# Reading a nanobody interface on an S24 family peptidase

The target is an S24 family peptidase from Gammaproteobacteria: MPPEDELPLDLKELIEKETTGSCGEAELFALQVLDDSMEPEFAKGCIIVIDPTGIIRNGSFVLAQLDDGELIFRQLLVQEDRYYLKPMRSRYETIEIPDLDRIKGVIVQRAGTRRSYHKHYD

The starting binder is a nanobody: QVQLVESGGGLVQPGRSLRLSCAASGYTNVRFGMAWYRQAPGKQRELVASIFINGSTNYADSVKGRFTISRDNGKNTVYLQMNSLKPEDTAVYYCNVEGYDYWGQGTQVTVSS

Predicted starting complex, target first:
Amino acid sequence: MPPEDELPLDLKELIEKETTGSCGEAELFALQVLDDSMEPEFAKGCIIVIDPTGIIRNGSFVLAQLDDGELIFRQLLVQEDRYYLKPMRSRYETIEIPDLDRIKGVIVQRAGTRRSYHKHYD
Amino acid sequence: QVQLVESGGGLVQPGRSLRLSCAASGYTNVRFGMAWYRQAPGKQRELVASIFINGSTNYADSVKGRFTISRDNGKNTVYLQMNSLKPEDTAVYYCNVEGYDYWGQGTQVTVSS
């Protein structure tokens, strides 16, 4: 087994625990962040865990569907009944979406190679 | 929507090599774990190789040492390098997103003298 302070993350176990559990329960899934658009909160290469049934709030980190059907990881900004997908780095553009049906899941965990990087989001 | 496209199959002689590719689209700045399965006529689909999002791999016993799964840096593309092909490797090969019901259309591999 690897040294004790390294991330003992078993991504298959994490997914299986949530996806093969109770009948009718929404499945959590894990994705890897590929770019720096959500730094510093989400480092490029980190793991995010998504809850498709998570409660959507202003400021939630979300997996959202764009007009062309592509999925993107951003932060939801709700402003005057308008909805925006905001990056955390300014060189990326903010995208307006027409409604919350575009939100396909809420990020509920962040993980990396060290336990200190693991964070839960409400 | 998420789409998976397999390519690289064909007819080859025993002992030869092929490299399969699976391109996943429909995600902009994230990636997922992927796997290769195969199905021969009249048989059940079986796992061949998988690569998890953290990069760890798993192989069926029947292909260990001959097949290698790998992925593109920064993209949702995976490869299956198939060396020392045998007639029993003849099948339609499918890629799949690990843990989800997303499948490609498959690519035929036929190993015959």
């Amino acid at each position: 087994m690897p040294p004790e302070d390294e991330l003992p993350l078993d991504l298959k176990e994490l997914i299986e625990k949530e996806t093969t559990g109770s009948c009718g329960e929404a499945e959590l899934f894990a994705l890897q962040v590929l770019d720096d658009s959500m730094e510093p909160e989400f480092a490029k290469g980190c793991i995010i865990v998504i809850d498709p049934t998570g409660i959507i709030r202003n400021g939630s980190f979300v997996l959202a569907q764009l007009d062309d059907g592509e999925l993107i990881f951003r932060q939801l900004l709700v402003q005057e009944d308008r909805y925006y997908l905001k990056p955390m780095r300014s060189r990326y553009e903010t995208i307006e979406i027409p409604d919350l049906d575009r939100i396909k899941g809420v990020i509920v965990q962040r993980a990396g190679t060290r336990r200190s990087y693991h964070k839960h989001y409400d | 929507q998420v789409q998976l496209v397999e390519s690289g199959g064909g007819l080859v002689q025993p002992g030869r090599s092929l490299r399969l590719s699976c391109a996943a689209s429909g995600y902009t700045n994230v990636r997922f774990g992927m796997a290769w399965y195969r199905q021969a006529p009249g048989k059940q689909r079986e796992l061949v190789a998988s690569i998890f999002i953290n990069g760890s791999t798993n192989y069926a016993d029947s292909v260990k040492g001959r097949f290698t799964i790998s992925r593109d840096n920064g993209k949702n593309t995976v490869y299956l390098q198939m060396n020392s092909l045998k007639p029993e490797d003849t099948a339609v090969y499918y890629c799949n997103v690990e843990g989800y019901d997303y499948w490609g259309q498959g690519t035929q591999v036929t190993v015959s003298s």

Residues are numbered sequentially along each chain, not by an antibody scheme. The binder's CDR1 loop makes backbone hydrogen bonds with target strands at Leu71 and Gln32, covers target Leu31 and reaches a loop at target Asp35. CDR2 lies between target Ile47 and helical Lys12, while CDR3 touches target Phe29.

Every structure and binding outcome here comes from computation, with nothing measured. Each design is built from and compared with the reference, the best design so far, initially the starting nanobody.

## Gly26Arg and Thr28Phe

Both CDR1 residues form backbone hydrogen bonds with target Leu71, so what happens when they grow into arginine and phenylalanine? The design is predicted to bind far worse, with no reliable placement on the target. Added bulk may keep the backbones apart, though either swap could be responsible.

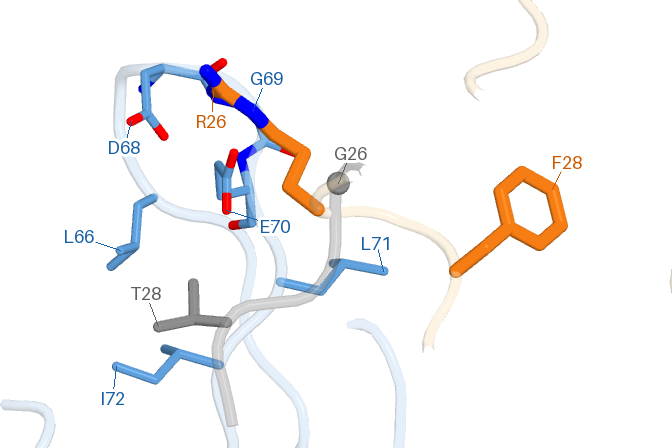
Gly26Arg and Thr28Phe are overlaid on the reference pose near target Leu71, with old side chains gray, new ones orange and target residues blue. These views use one predicted model apiece and draw its polar contacts as dashes; a bond that most other predictions lack is treated as absent in the text.

## Thr28Ser and Arg31Ile

Thr28 pairs with target Leu71, while Arg31, also in CDR1, hydrogen-bonds to target Gln32 and rests against Leu34. Can serine and isoleucine stand in? Together they are predicted to be damaging. The docking is too uncertain for contacts to explain why.

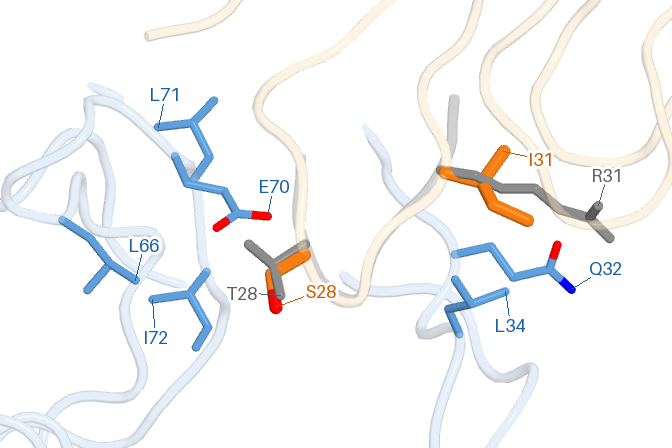
Thr28Ser and Arg31Ile appear with target Gln32, Leu34 and Leu71.

## Val30Ser and Arg31Asn

What if CDR1's Val30, on target Leu31, and Arg31, on target Gln32 and Leu34, become serine and asparagine? Predicted binding is much worse, and the binder finds no convincing position. Putting a polar serine against leucine is one plausible cost.

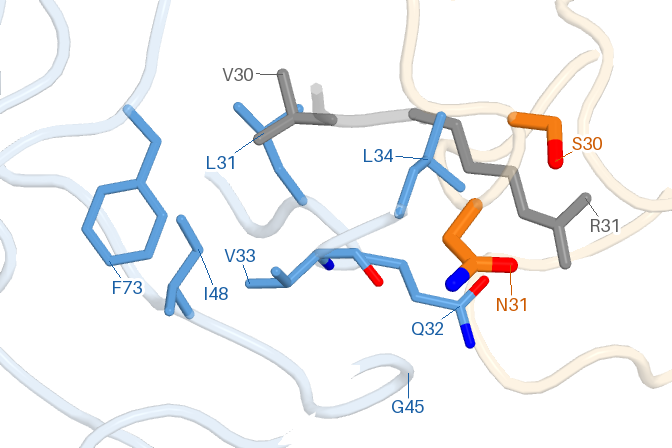
Val30Ser and Arg31Asn are overlaid on the reference pose near target Leu31 and Gln32.

## Phe52Tyr

CDR2's Phe52 lies against target Lys12; does adding a hydroxyl matter? The swap is predicted to be tolerated, without gain, so the reference stays. Tyrosine makes no lasting target contact, suggesting that the original one contributes little.

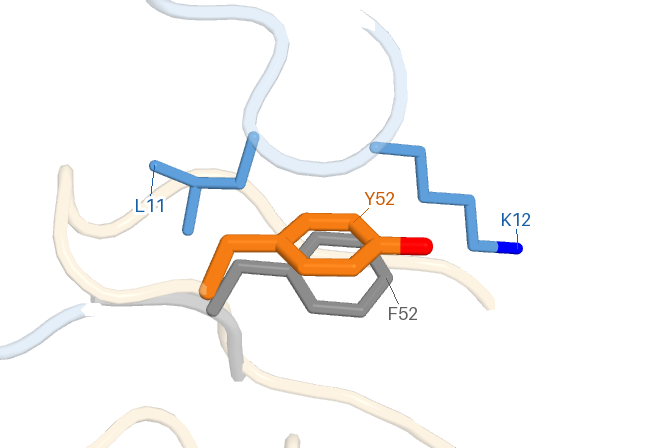
Phe52Tyr is shown with target Leu11 and Lys12.

## Thr28Ile and Ile53Val

Thr28 bonds to target Leu71, and CDR2's Ile53 nestles among target Leu11, Ala30, Leu31 and Ile47. How do isoleucine and valine fare in their places? The pair is predicted to be very damaging, leaving the pose unresolved. Losing threonine's hydroxyl or underfilling the hydrophobic patch could each contribute.

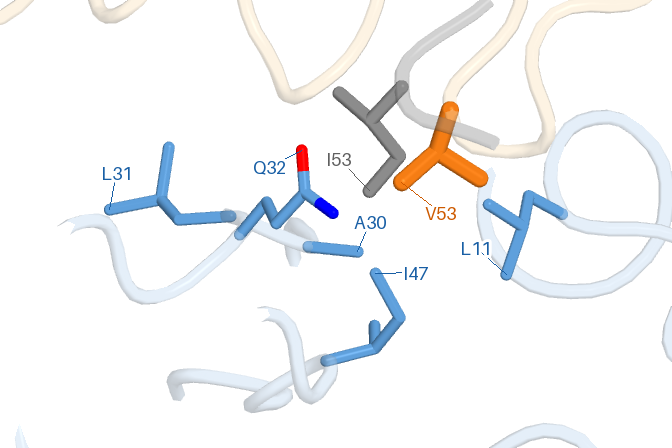
Ile53Val is overlaid on the reference pose near target Ala30, Leu31 and Ile47.

## Asn54Trp and Gly99Arg

CDR2's Asn54 touches target Leu11, while CDR3's Gly99 has no regular partner. What do tryptophan and arginine do here? This design is predicted to bind better and becomes the reference.

Trp54 spreads across target Leu7, Lys12, Ile15 and Glu16, while the binder's Phe52 leaves Lys12. Arg99 hydrogen-bonds to the backbone of target Glu27 and lies against Phe29. Both larger side chains probably help by reaching additional surface, but their shares cannot be separated.

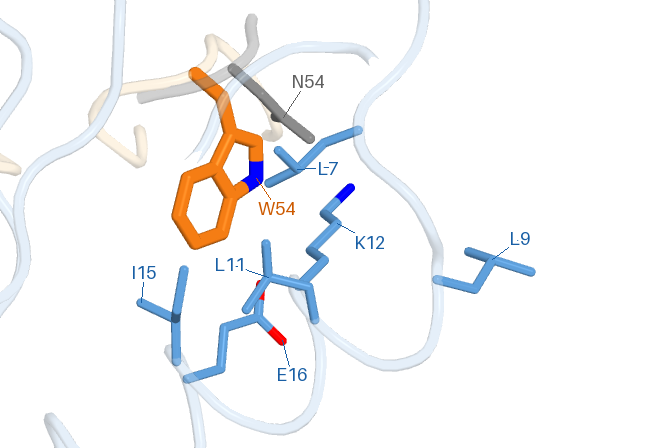
Asn54Trp appears with target Leu7, Lys12, Ile15 and Glu16.

## Asn29Tyr

CDR1's Asn29 hydrogen-bonds to target Asp35 and Ser37 and to the backbones of Leu34 and Phe73. Can tyrosine take over? This swap alone is predicted to be severely damaging, and no dependable pose emerges. A compact amide can both donate and accept hydrogen bonds at close range, a geometry the long aromatic side chain probably cannot reproduce.

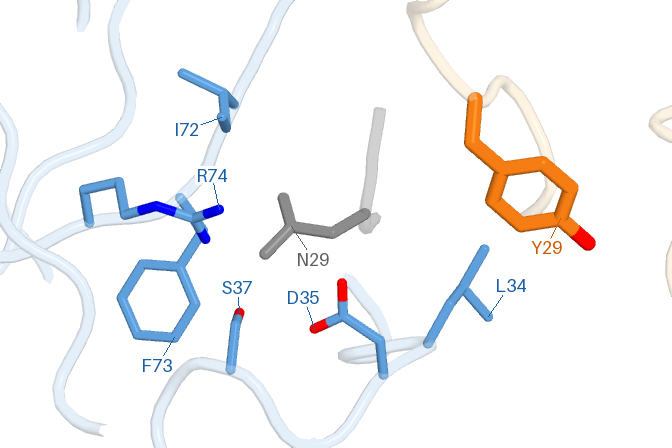
Asn29Tyr is overlaid on the reference pose near target Asp35, Ser37 and Phe73.

## Arg31Leu, Phe52Ile and Trp54Arg

Arg31 meets target Gln32 and Leu34, Phe52 grazes target Glu16, and Trp54 covers the helix. What follows when they become leucine, isoleucine and arginine? The design is predicted to bind much worse, with its placement uncertain. Losing tryptophan's broad face is a reasonable suspect, though not an isolated one.

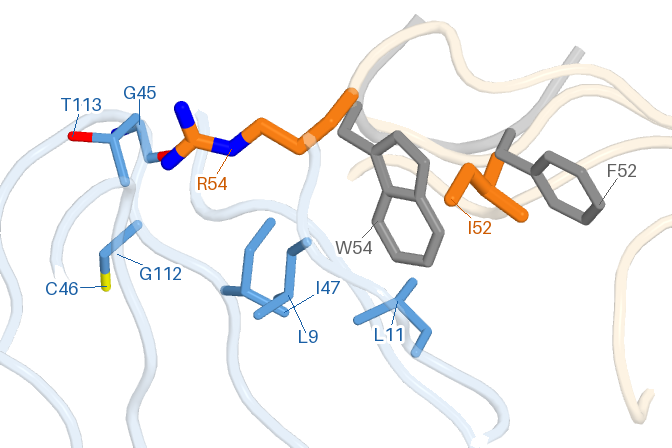
Trp54Arg and Phe52Ile are drawn with target Leu9, Leu11 and Ile47.

## Thr28Asn and Arg31Met

Thr28 contacts target Glu70 and Leu71, and Arg31 contacts target Gln32 and Leu34. How do asparagine and methionine compare? They are predicted to be tolerated, leaving the reference unchanged.

Both keep their backbone bonds. Asn28 adds a hydrogen bond to target Glu70, and Met31 preserves arginine's packing, although the binder's Tyr100 loses target Phe29. Position 31 apparently needs no charge.

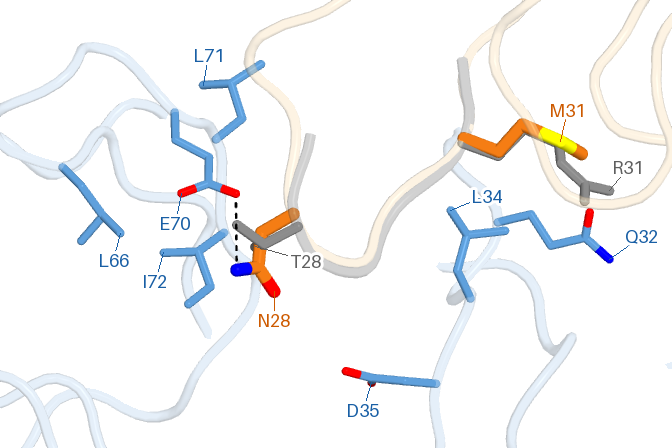
Thr28Asn and Arg31Met appear with target Gln32, Leu34 and Glu70.

## Val30Ser

Val30 rests on target Leu31; what does serine do there on its own? Far worse binding is predicted, without a trustworthy pose. This hydrophobic contact seems to anchor CDR1, and its loss could suffice to explain the earlier result with Arg31Asn.

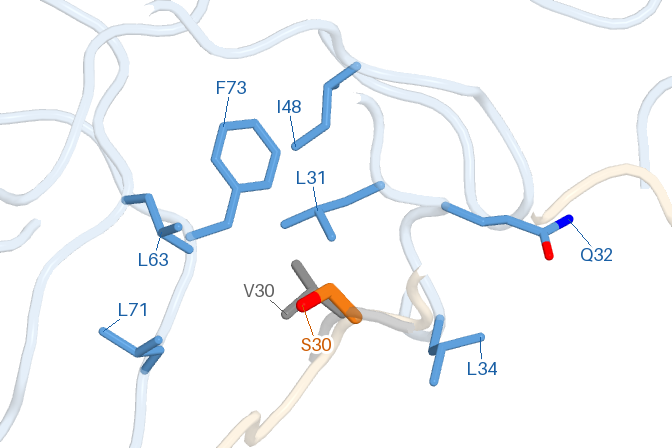
Val30Ser is shown with target Leu31, Ile48 and Phe73.

## Arg31Lys, Arg99Leu and Tyr100Phe

Arg31 lies on target Gln32 and Leu34, Arg99 on target Glu27 and Phe29, and CDR3's Tyr100 on that same ring. What changes with lysine, leucine and phenylalanine? The design is predicted to bind about equally well and is not adopted.

Lys31 keeps the backbone bond and packing. Leu99 touches target Phe29 and Leu31, while Phe100 shifts to target Leu63, Leu71 and Lys104. New hydrophobic contacts may offset the lost hydrogen bonds.

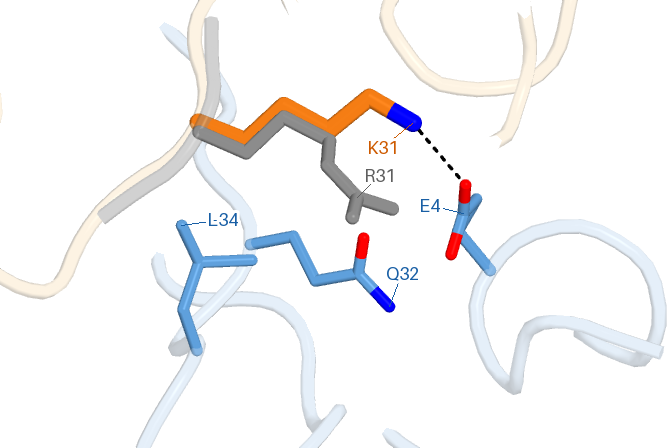
Arg31Lys appears with target Glu4, Gln32 and Leu34.

## Val30Phe and Phe32His

Val30 touches target Leu31, and CDR1's Phe32 spans target Phe29, Leu31 and Leu71. Does this surface suit phenylalanine at 30 and histidine at 32? The swaps are predicted to be highly damaging, and the complex is poorly defined. Crowding at 30 or polarity at 32 could be the cause.

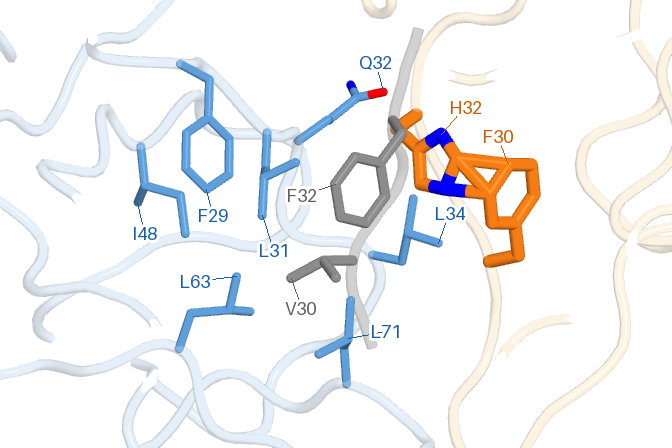
Val30Phe and Phe32His are overlaid on the reference pose near target Phe29, Leu31 and Leu71.

## Tyr27Leu, Asn29Asp and Phe32Ile

In CDR1, Tyr27 and Phe32 both touch target Leu71, while Asn29 bonds to target Asp35. What about leucine at 27, aspartate at 29 and isoleucine at 32? The design is predicted to bind far worse and has no credible docking. Repulsion between the two aspartates is plausible, but two aromatic rings also disappear.

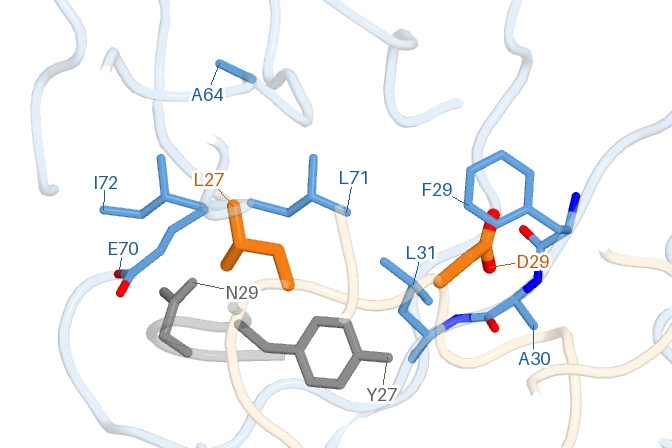
Asn29Asp and Tyr27Leu are overlaid on the reference pose with target Leu31, Glu70 and Leu71.

## Asn29Phe and Ile53Leu

Can phenylalanine replace Asn29 at target Asp35 and Ser37, while leucine replaces Ile53 against target Ala30, Leu31 and Ile47? Heavy damage to binding is predicted, with no settled pose. The result echoes Asn29Tyr, so it says little about leucine at 53.

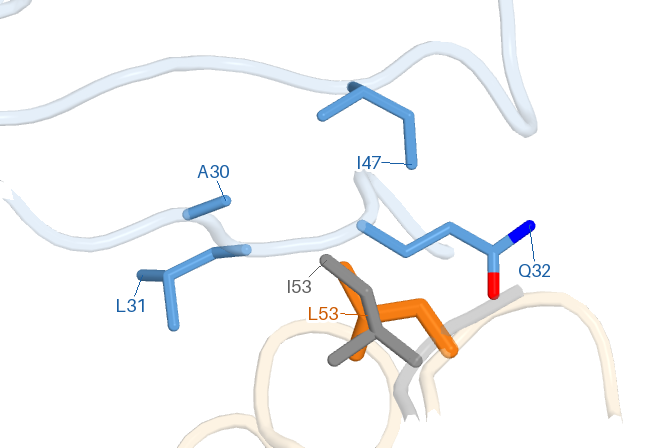
Ile53Leu is overlaid on the reference pose near target Ala30, Leu31 and Ile47.

## Arg31Lys, Trp54Asn and Arg99Gly

Suppose Arg31, beside target Gln32, becomes lysine, while Trp54 on the helix and Arg99 on target Glu27 and Phe29 revert. What results? This design is predicted to bind worse. Lys31 retains its backbone bond, but Asn54 reaches only target Leu11 and Gly99 merely brushes target Phe29. Since lysine appears in a tolerated design, the reversions are the likelier cause.

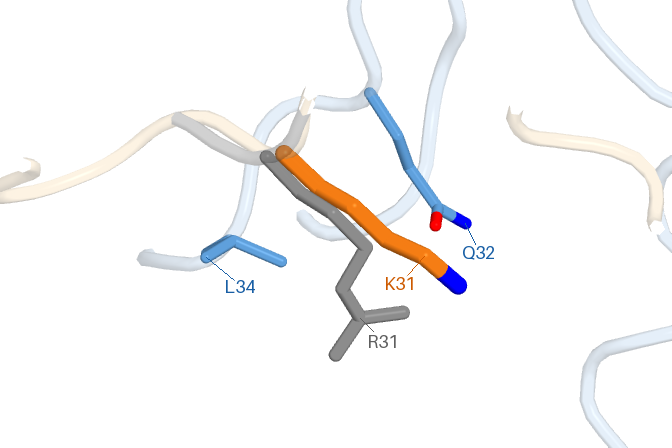
Arg31Lys is drawn with target Gln32 and Leu34.

## Arg31Met, Phe32Val and Tyr100Leu

Arg31 contacts target Gln32 and Leu34, Phe32 covers target Phe29, Leu31 and Leu71, and Tyr100 shares target Phe29. How do methionine, valine and leucine fare? The combination is predicted to bind far better and becomes the reference.

Met31 keeps the backbone bond and packing, Val32 touches only target Leu31, and Leu100 bridges target Phe29 and Leu63. Smaller aliphatic side chains may fit this hydrophobic surface more comfortably, though the contacts alone do not explain so large a gain or single out one swap.

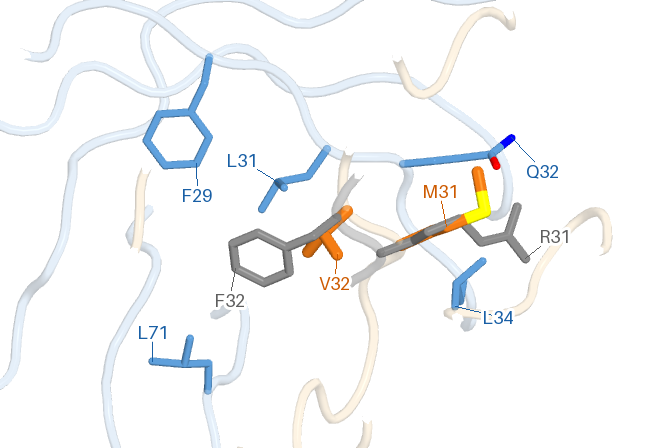
Arg31Met and Phe32Val appear with target Phe29, Leu31, Gln32 and Leu34.

## Tyr102His

CDR3's Tyr102 hydrogen-bonds to target Gln65 and leans on Leu71; what does histidine do instead? The swap is predicted to be advantageous and joins the reference. His102 only skims target Leu71, and the hydrogen bond is gone, so the contacts leave the gain unexplained.

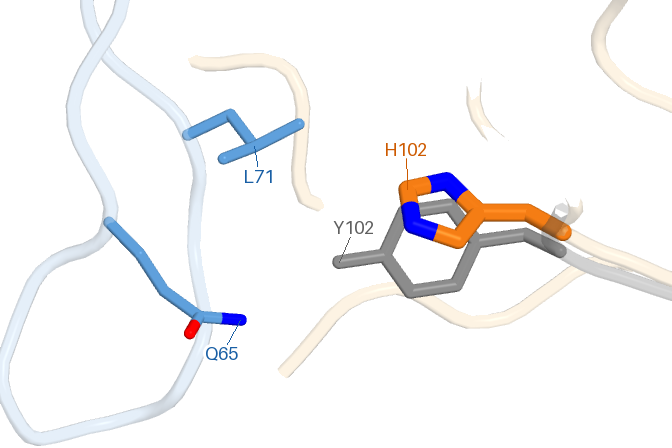
Tyr102His is shown with target Gln65 and Leu71.

## Met31Leu and Arg99Gly

Met31 lies on target Gln32 and Leu34. Arg99 now forms a salt bridge with target Glu18, hydrogen-bonds to Thr19 and touches Glu27 and Phe29. What if they become leucine and glycine? Worse binding is predicted. Leu31 in the binder keeps methionine's contacts, whereas Gly99 scarcely reaches the target, pointing to the missing arginine as the likely cost.

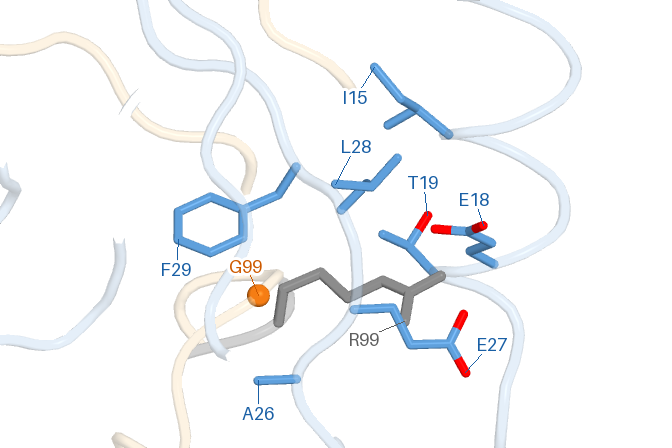
Arg99Gly appears with target Glu18, Thr19, Glu27 and Phe29.

## Arg99His and Leu100Tyr

Can histidine replace Arg99 around target Glu18, with tyrosine replacing Leu100 on target Phe29 and Leu63? The design is predicted to bind far worse. His99 retains only target Phe29, and Tyr100 moves to target Leu71. Backbone bonds also vanish from the binder's Gly26 and Thr28 to target Leu71, and from its Gln1 to target Asp68, suggesting that the disturbance spreads beyond CDR3.

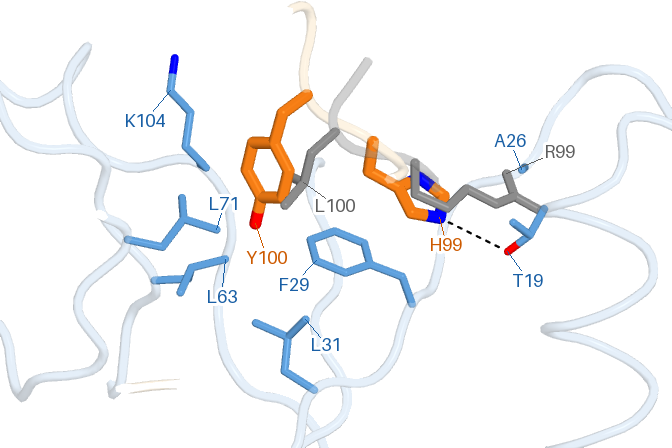
Arg99His and Leu100Tyr are drawn with target Thr19, Phe29, Leu63 and Leu71.

## What this target wants

The best design carries Arg31Met, Phe32Val, Asn54Trp, Gly99Arg, Tyr100Leu and Tyr102His, and is predicted to bind far better than the start.

Its sequence is: QVQLVESGGGLVQPGRSLRLSCAASGYTNVMVGMAWYRQAPGKQRELVASIFIWGSTNYADSVKGRFTISRDNGKNTVYLQMNSLKPEDTAVYYCNVERLDHWGQGTQVTVSS

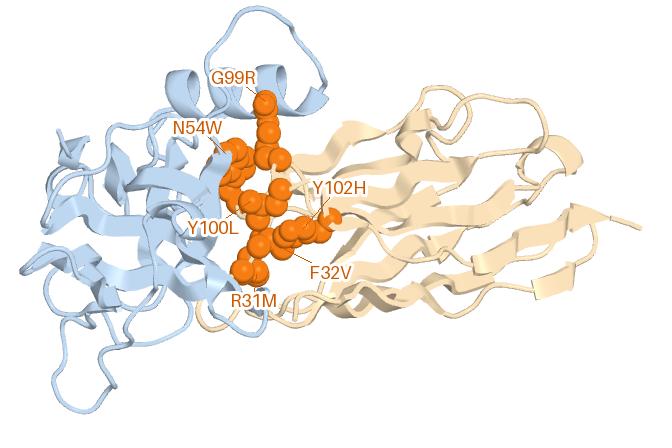
The whole final complex shows the target in pale blue and the binder in pale orange, with side chains that differ from the start as orange spheres.

The predictions favor a CDR1 whose backbone pairs with target Leu71 and Gln32, with Asn29 supplying a compact amide to target Asp35 and Ser37, and Val30 a small hydrophobic group to target Leu31. Position 31 accepts long, flexible side chains, charged or not.

Around that core, they favor Ile53 on the hydrophobic patch, a broad Trp54 on the helix, and Arg99 reaching target Glu18, although leucine at 99 is tolerated in one combination. Aliphatic Val32 and Leu100 are favored as a set with Met31, and histidine is preferred to tyrosine at 102.

The predictions argue most directly against an aromatic ring at 29 and serine at 30. With less certainty, because the swaps come in combinations, they also discourage bulk at 26, 28 and 30 and the removal of Trp54 or Arg99.